Designing a Minibinder Against Bacterial Arginase

The target is a bacterial arginase.

Target sequence: MRNQYILTPYFLDRHDPALLDLARDDWTVNETTLQGDSEMARTLCVHRPLADRVAEAAEAGRRPVSVAGDCCATIPVMAGLQRAEIEPLFLWLDAHGDFNTWDTTPSGFLGGMPLAMMVGLGEQTMVENVRMDPIPDGDVIMSDGRDLDPGERQLVEASRLRHVPDVLELLTCDLSGRPVYVHFDTDILDPSEAPAMGYPAPGGPPSTDLERVFRHLAENCDIAALSISTWRSNMDKDGRSKSLCMGLFKILTG

Starting binder: SALERKIRRLRRLVRDLEGRIDHVEKLLEKDPGNKVLITLHESLKGRLEKIIEELKEAEEQYEREQ

The two are predicted to dock like this:
Amino acid sequence: MRNQYILTPYFLDRHDPALLDLARDDWTVNETTLQGDSEMARTLCVHRPLADRVAEAAEAGRRPVSVAGDCCATIPVMAGLQRAEIEPLFLWLDAHGDFNTWDTTPSGFLGGMPLAMMVGLGEQTMVENVRMDPIPDGDVIMSDGRDLDPGERQLVEASRLRHVPDVLELLTCDLSGRPVYVHFDTDILDPSEAPAMGYPAPGGPPSTDLERVFRHLAENCDIAALSISTWRSNMDKDGRSKSLCMGLFKILTG
Amino acid sequence: SALERKIRRLRRLVRDLEGRIDHVEKLLEKDPGNKVLITLHESLKGRLEKIIEELKEAEEQYEREQ
């Protein structure tokens, strides 16, 4: 399947111009005018054109490949897939759950909530903004999800979400028979290999385990869409985290 | 048709929400004061009511167009 890369150089409402260096001539660069007096309102502006671009790519028979600074960008990607009538299994690769609601969040950080939002829990403004239909929690697979807040853990355990705490168990998961959307949050990597992360979580899988998993997914799954939540550019002065993460992502994208 | 696909999607969501609500209710039988589970239960029921209404409207539109 031919890829359509879409670069959204934002962490929520904050522009990250260093990410523009990733773009090649055939990438779509999603830059937009931000309006509103809150983080939410400005982030909604980022999301609307991303959903449009994903829908255009999928409707043209191309695979959307979204590159963005945070995991909330998965919401417009899913909305775009739904407009193209793609209803995928959703593989969430992340050290974190991103499954907090306003009732469970320790900090109020919106970036810790998008997966809960997508399954119809908690804050729904981002989902409604792009007209995403919330997805069944039984369509979600989370790995490794090693760093869950206490209330967040209760929500995950009360859901039908499949939590796979060892990424190598993904080698034996049967993902055949449906399209798959693979989301790669780069902070799944152990900070010793990829230190330029805003929310580092020790005890992650080594990059060699992720190489095995990504090769398996690329060879055995109908990957209908891909996304990556990048490193923090201002923490990656030597480009080490960028190089490792983009190298791994290349295994998925081909 | 797009409307037929929407109806099938909404019916799937209803079935999944009903099963999820049943599961949470069983958890609440064992832990009835758990505020996280209570809030989750209320959220799922509210979402189910909205999806059922949307499904009913889509089904009525489909019947009118036959």

The structures described here are computed, and every change in binding is predicted rather than measured.

The first mutant is Asp16Tyr/Leu40Arg. Asp16, on the binder's first helix, rests against the target's Pro136, and Leu40, on the second, meets the target's Leu121 and Leu155. When the pair is introduced into the starting design, our first running best, predicted binding declines sharply. No reliable bound arrangement emerges. Arginine may be unwelcome between two leucines, but either mutation could be responsible.

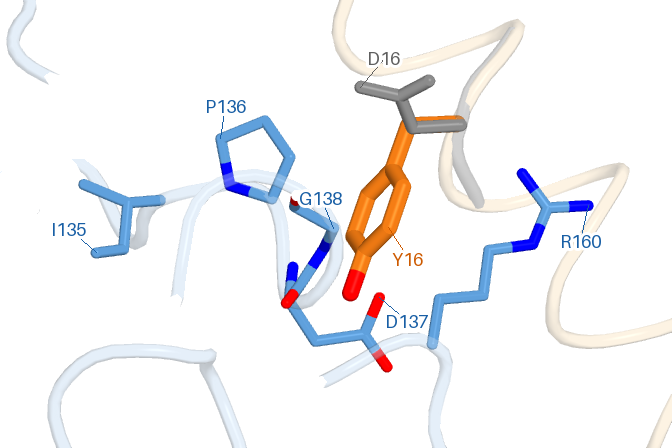
Asp16Tyr, laid onto the earlier pose near target Pro136 and Arg160, with the old side chain gray, the new one orange and target residues blue. Throughout, dashed lines are the polar contacts of just the one model drawn; the text counts only contacts that most of the models share.

Asp16Ala changes the same neighbor of the target's Pro136 on its own. Its predicted effect is to weaken binding. Alanine still touches the proline, so the loss probably reflects the missing carboxylate.

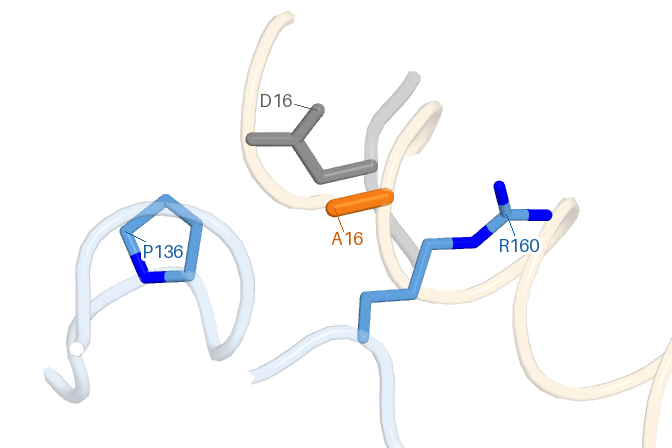
Asp16Ala with target Pro136 and Arg160.

In His23Gln/Leu37Glu, both original residues graze the target's Ala158, and His23 also brushes its Glu157. The pair greatly weakens modelled binding. Gln23 hydrogen-bonds to the target backbone at Glu157 and Ser159, while Glu37 makes no lasting contact and binder Gly19 loses its backbone bond to the target's Arg160. New hydrogen bonds do not guarantee a better design.

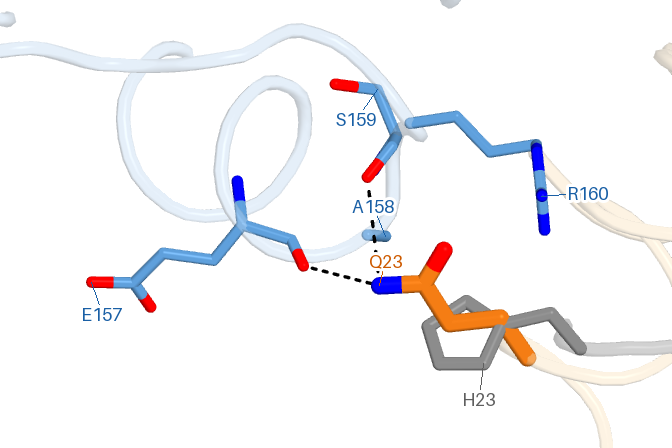
His23Gln with target residues Glu157 through Arg160.

Ser43Gly removes a second-helix side chain that lightly touches the target's Gly120 and Leu121. This variant roughly keeps its predicted affinity and is not carried forward. Glycine makes no persistent contact, suggesting that the serine contributes little here.

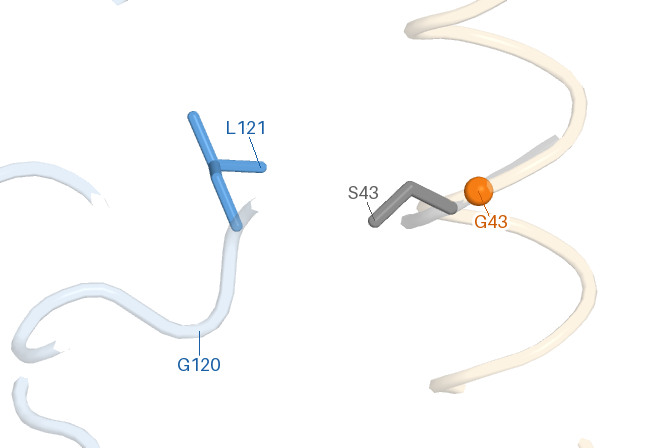
Ser43Gly with target Gly120 and Leu121.

Next comes Arg9Lys/Glu42Lys. Arg9 forms salt bridges with the target's Glu87 and Asp133, while Glu42 has no regular partner on the target. After these mutations, the binder is predicted to hold on more tightly, and it becomes the running best. Lys9 keeps only the Asp133 bridge, and Lys42 stays clear of the target. The contacts do not explain the gain, though added positive charge may suit this acidic surface.

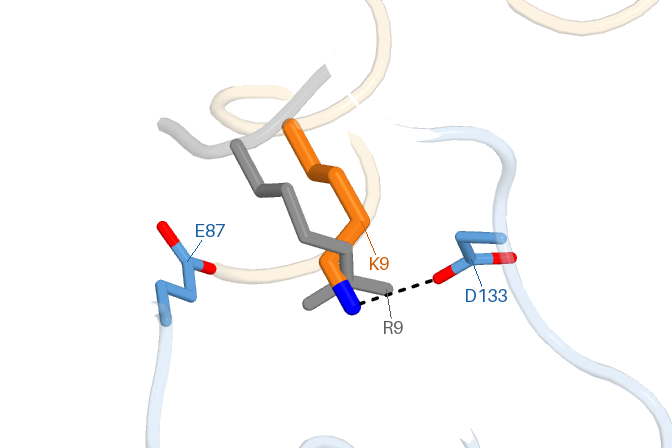
Arg9Lys with target Glu87 and Asp133.

Asp16Leu replaces an aspartate that, in the new running best, touches the target's Pro136, lies near its Asp137 and forms a salt bridge with its Arg160. When leucine is introduced, computed binding declines. The proline contact survives but the bridge does not. As with alanine, a nonpolar side chain seems a poor substitute for the acid.

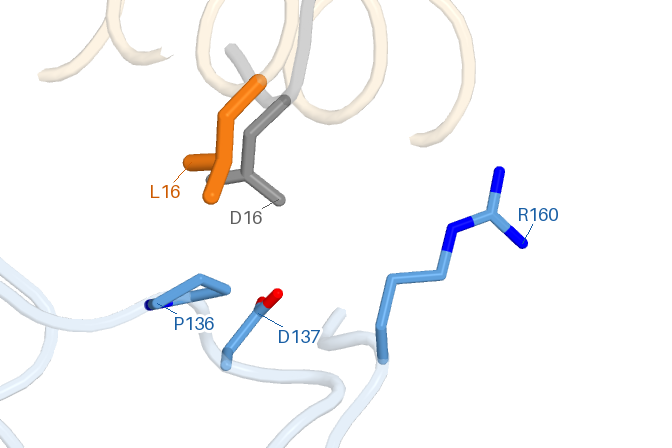
Asp16Leu with target Pro136, Asp137 and Arg160.

Arg20Lys alters a first-helix residue that forms a salt bridge with the target's Asp137 and a hydrogen bond to the backbone of its Val119. The predicted effect is weaker binding. Lysine keeps the bridge and reaches the target's Ser159 and Arg160, but loses the backbone bond. Arginine's broad guanidinium group is probably better able to serve both partners at once.

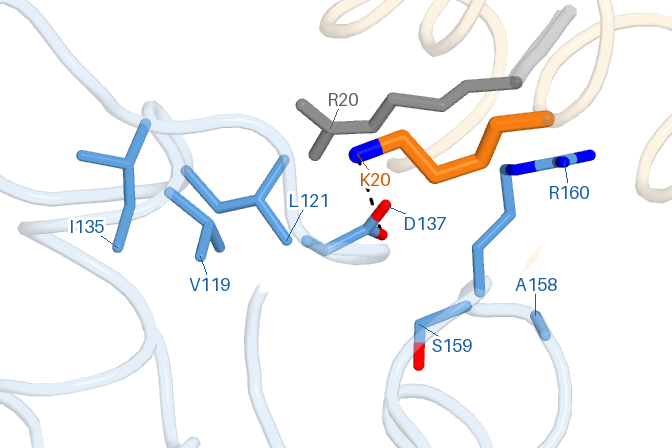
Arg20Lys with target Val119, Asp137, Ser159 and Arg160.

Leu40Ala shortens the side chain lying against the target's Leu121 and Leu155. It greatly strengthens predicted binding, and this mutant becomes the running best. Alanine only grazes those leucines, but binder His23 gains a hydrogen bond to the backbone of the target's Ala158, and binder Arg5 and Leu13 settle against its Glu85 and Asp133. Removing bulk may let the helices seat better, even at the cost of a hydrophobic contact.

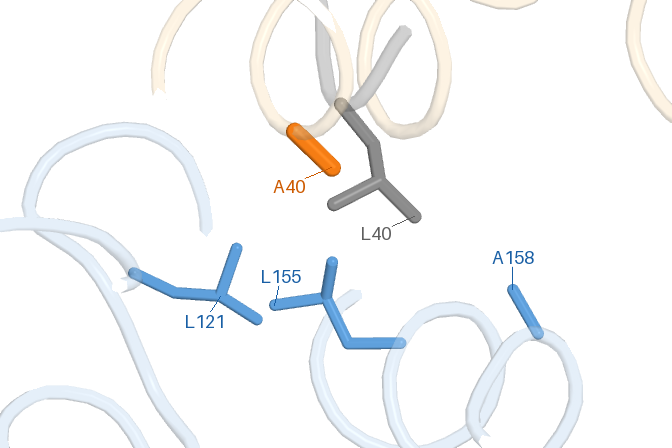
Leu40Ala with target Leu121, Leu155 and Ala158.

In Val36Ile/Leu44Asn, the valine touches the target's Thr104, Gln154 and Leu155, and the leucine touches its Leu121. This variant loses predicted affinity. Ile36 keeps the same partners, but Asn44 hardly reaches Leu121, and the contacts just gained by binder Arg5, Leu13 and His23 disappear. A short, polar residue at 44 is a plausible cause, though the pair cannot be separated.

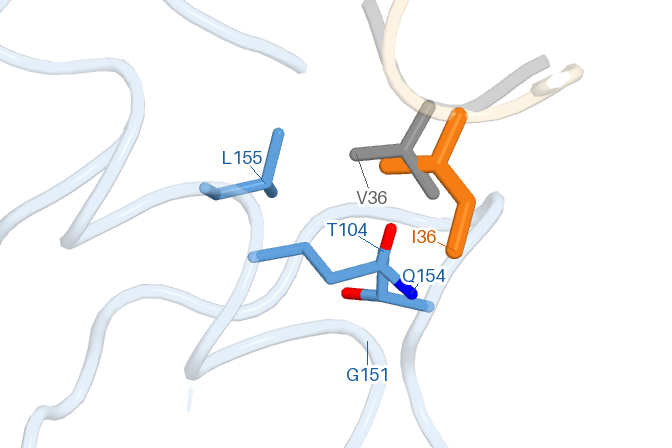
Val36Ile with target Thr104, Gln154 and Leu155.

Lys9Phe/Leu44Tyr replaces the lysine bridging to the target's Asp133 and the leucine beside its Leu121. Afterward, the binder is expected to hold on more loosely than the running best. Phe9 lies against the target's Glu87, Asp133 and Pro136, and Tyr44 still meets Leu121. The salt bridge is gone, as are the hydrogen bonds from binder His23 and Thr39, so the larger rings may disturb the fit.

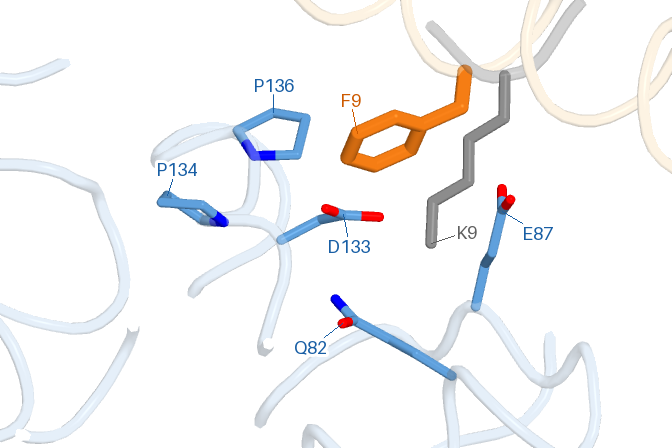
Lys9Phe with target Glu87, Asp133 and Pro136.

Leu27Val/Ser43Arg changes residues resting against the target's Ala158 and Leu121, respectively. When both enter the running best, predicted binding falls steeply. Val27 no longer holds a target contact, and Arg43 merely skims the target's Gly120, Leu121, Gly122 and Gln124. Valine may be too short, arginine too large, or both.

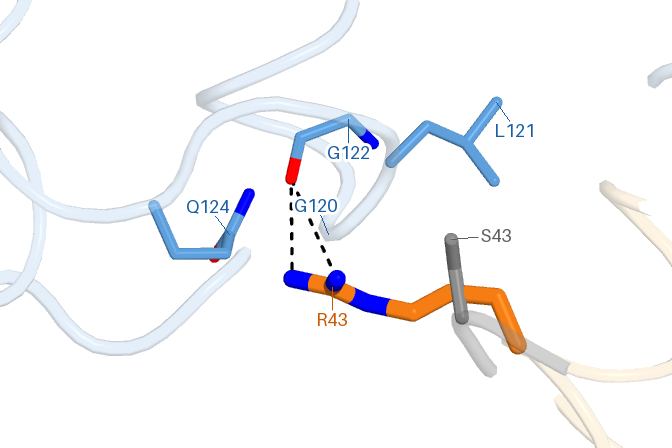
Ser43Arg with target Gly120, Leu121, Gly122 and Gln124.

Asp16Asn/Leu44Lys revisits the binder's contacts with the target's Pro136 and Leu121. The modelled effect is a severe weakening of binding, with no dependable placement on the target. Removing the acid at 16 and putting a charge beside a target leucine could each contribute.

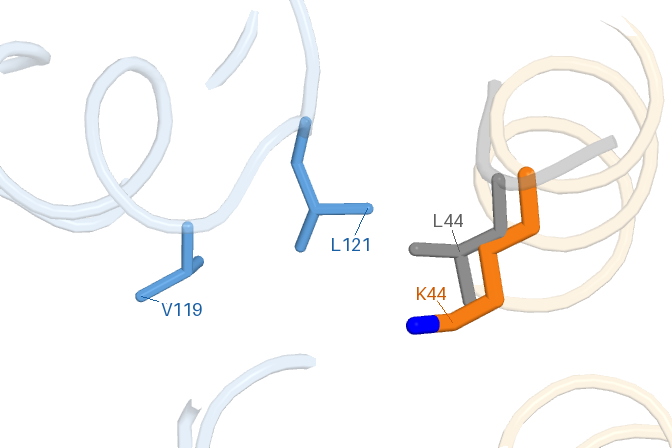
Leu44Lys, laid onto the earlier pose, with target Val119 and Leu121.

Lys9Thr/Lys50Tyr replaces two lysines that form salt bridges with the target's Asp133 and Glu128, respectively. The pair leaves predicted binding about unchanged and is not kept. Thr9 hydrogen-bonds to the target's Glu87, Tyr50 brushes its Asp133, and binder Arg47 takes over the Glu128 bridge. These substitute contacts may offset the losses.

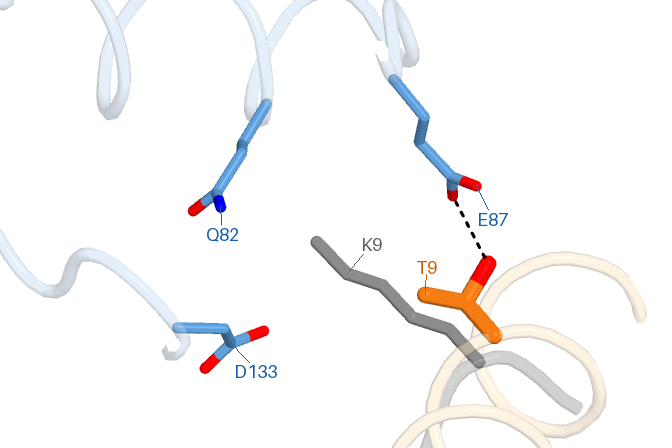
Lys9Thr with target Glu87 and Asp133.

In Ser43Lys/Arg47Phe, the serine adjoins the target's Leu121 and the arginine lies against its Pro134. This variant suffers a large loss of predicted affinity. Lys43 scarcely meets Leu121, Phe47 contacts the target's Gly120 and Pro134, and binder Thr39 loses its hydrogen bond to the target's Asp103. A long side chain at 43 again accompanies a steep decline, hinting at limited room, although Phe47 may share the blame.

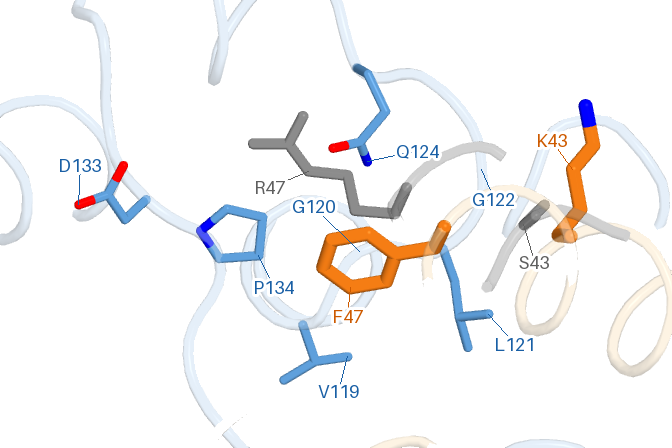
Ser43Lys/Arg47Phe with target Gly120, Leu121 and Pro134.

Lys50Glu/Glu54Lys swaps two charges on the second helix. Lys50 pairs with the target's Glu128, while Glu54 sits near the like charge of its Asp133. After the swap, the binder is predicted to grip more tightly, and it becomes the running best. Lys54 forms a salt bridge with Asp133, and binder Arg47 gains a hydrogen bond to the backbone of the target's Gly120. Glu50 now faces Glu128, so the charge match at 54 probably matters more than that at 50.

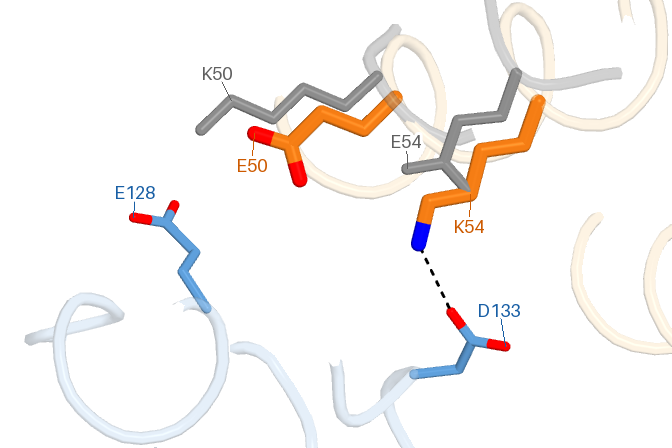
Lys50Glu/Glu54Lys with target Glu128 and Asp133.

Leu27Tyr/Ala40Gln enlarges the leucine touching the target's Ala158 and the alanine grazing its Leu121 and Leu155. When the pair is introduced, computed binding declines sharply. Tyr27 hydrogen-bonds to the backbone of the target's Glu157 and Gln40 presses against both leucines, but binder Arg5, Lys9 and Leu13 lose packing contacts. This fits the idea that bulk at 40 unseats the binder, though the tyrosine may contribute.

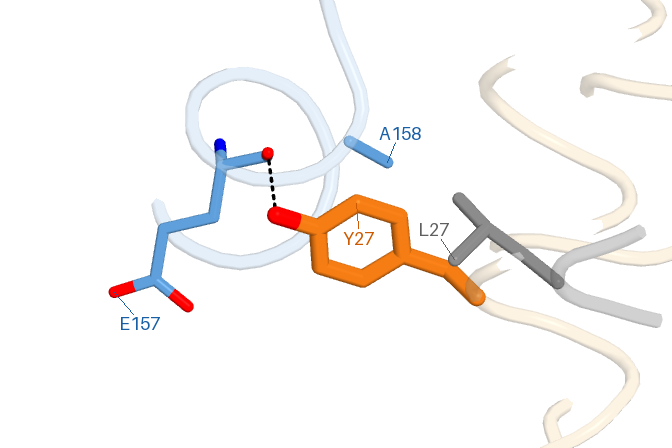
Leu27Tyr with target Glu157 and Ala158.

The best design overall carries Arg9Lys/Leu40Ala/Glu42Lys/Lys50Glu/Glu54Lys. Its interface is modelled with confidence, and its predicted binding is far better than that of the starting design.

Final binder: SALERKIRKLRRLVRDLEGRIDHVEKLLEKDPGNKVLITAHKSLKGRLEEIIEKLKEAEEQYEREQ

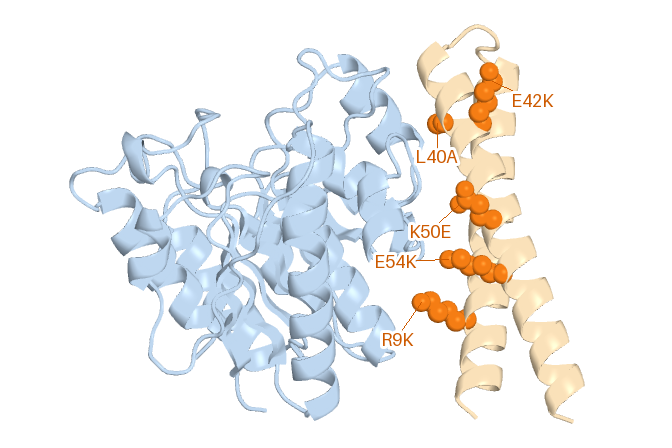
The final complex, with the target pale blue, the binder pale orange and the mutated side chains as orange spheres.

Against this target, the predictions favor positive side chains facing its acidic loops: binder Arg5 at Glu85, Arg12 at Glu87, and Lys9 and Lys54 at Asp133, although position 9 shows some tolerance. Binder position 20 prefers arginine, which engages both the target's Asp137 and its Val119 backbone. Position 16 prefers aspartate beside the target's Pro136, even though its bridge to Arg160 is absent from the final model.

Around the target's Leu121, Leu155 and Ala158, the predictions favor modest side chains: alanine at binder position 40, a small residue at 43, valine at 36 and leucines at 27 and 44. Binder His23, Asn34, Thr39 and Arg47 add hydrogen bonds. They disfavor removing the acid at 16 and adding bulk at 40. On the weaker evidence of paired mutations, they also disfavor long, charged residues at 43, replacing either of those leucines, and an acid at 54.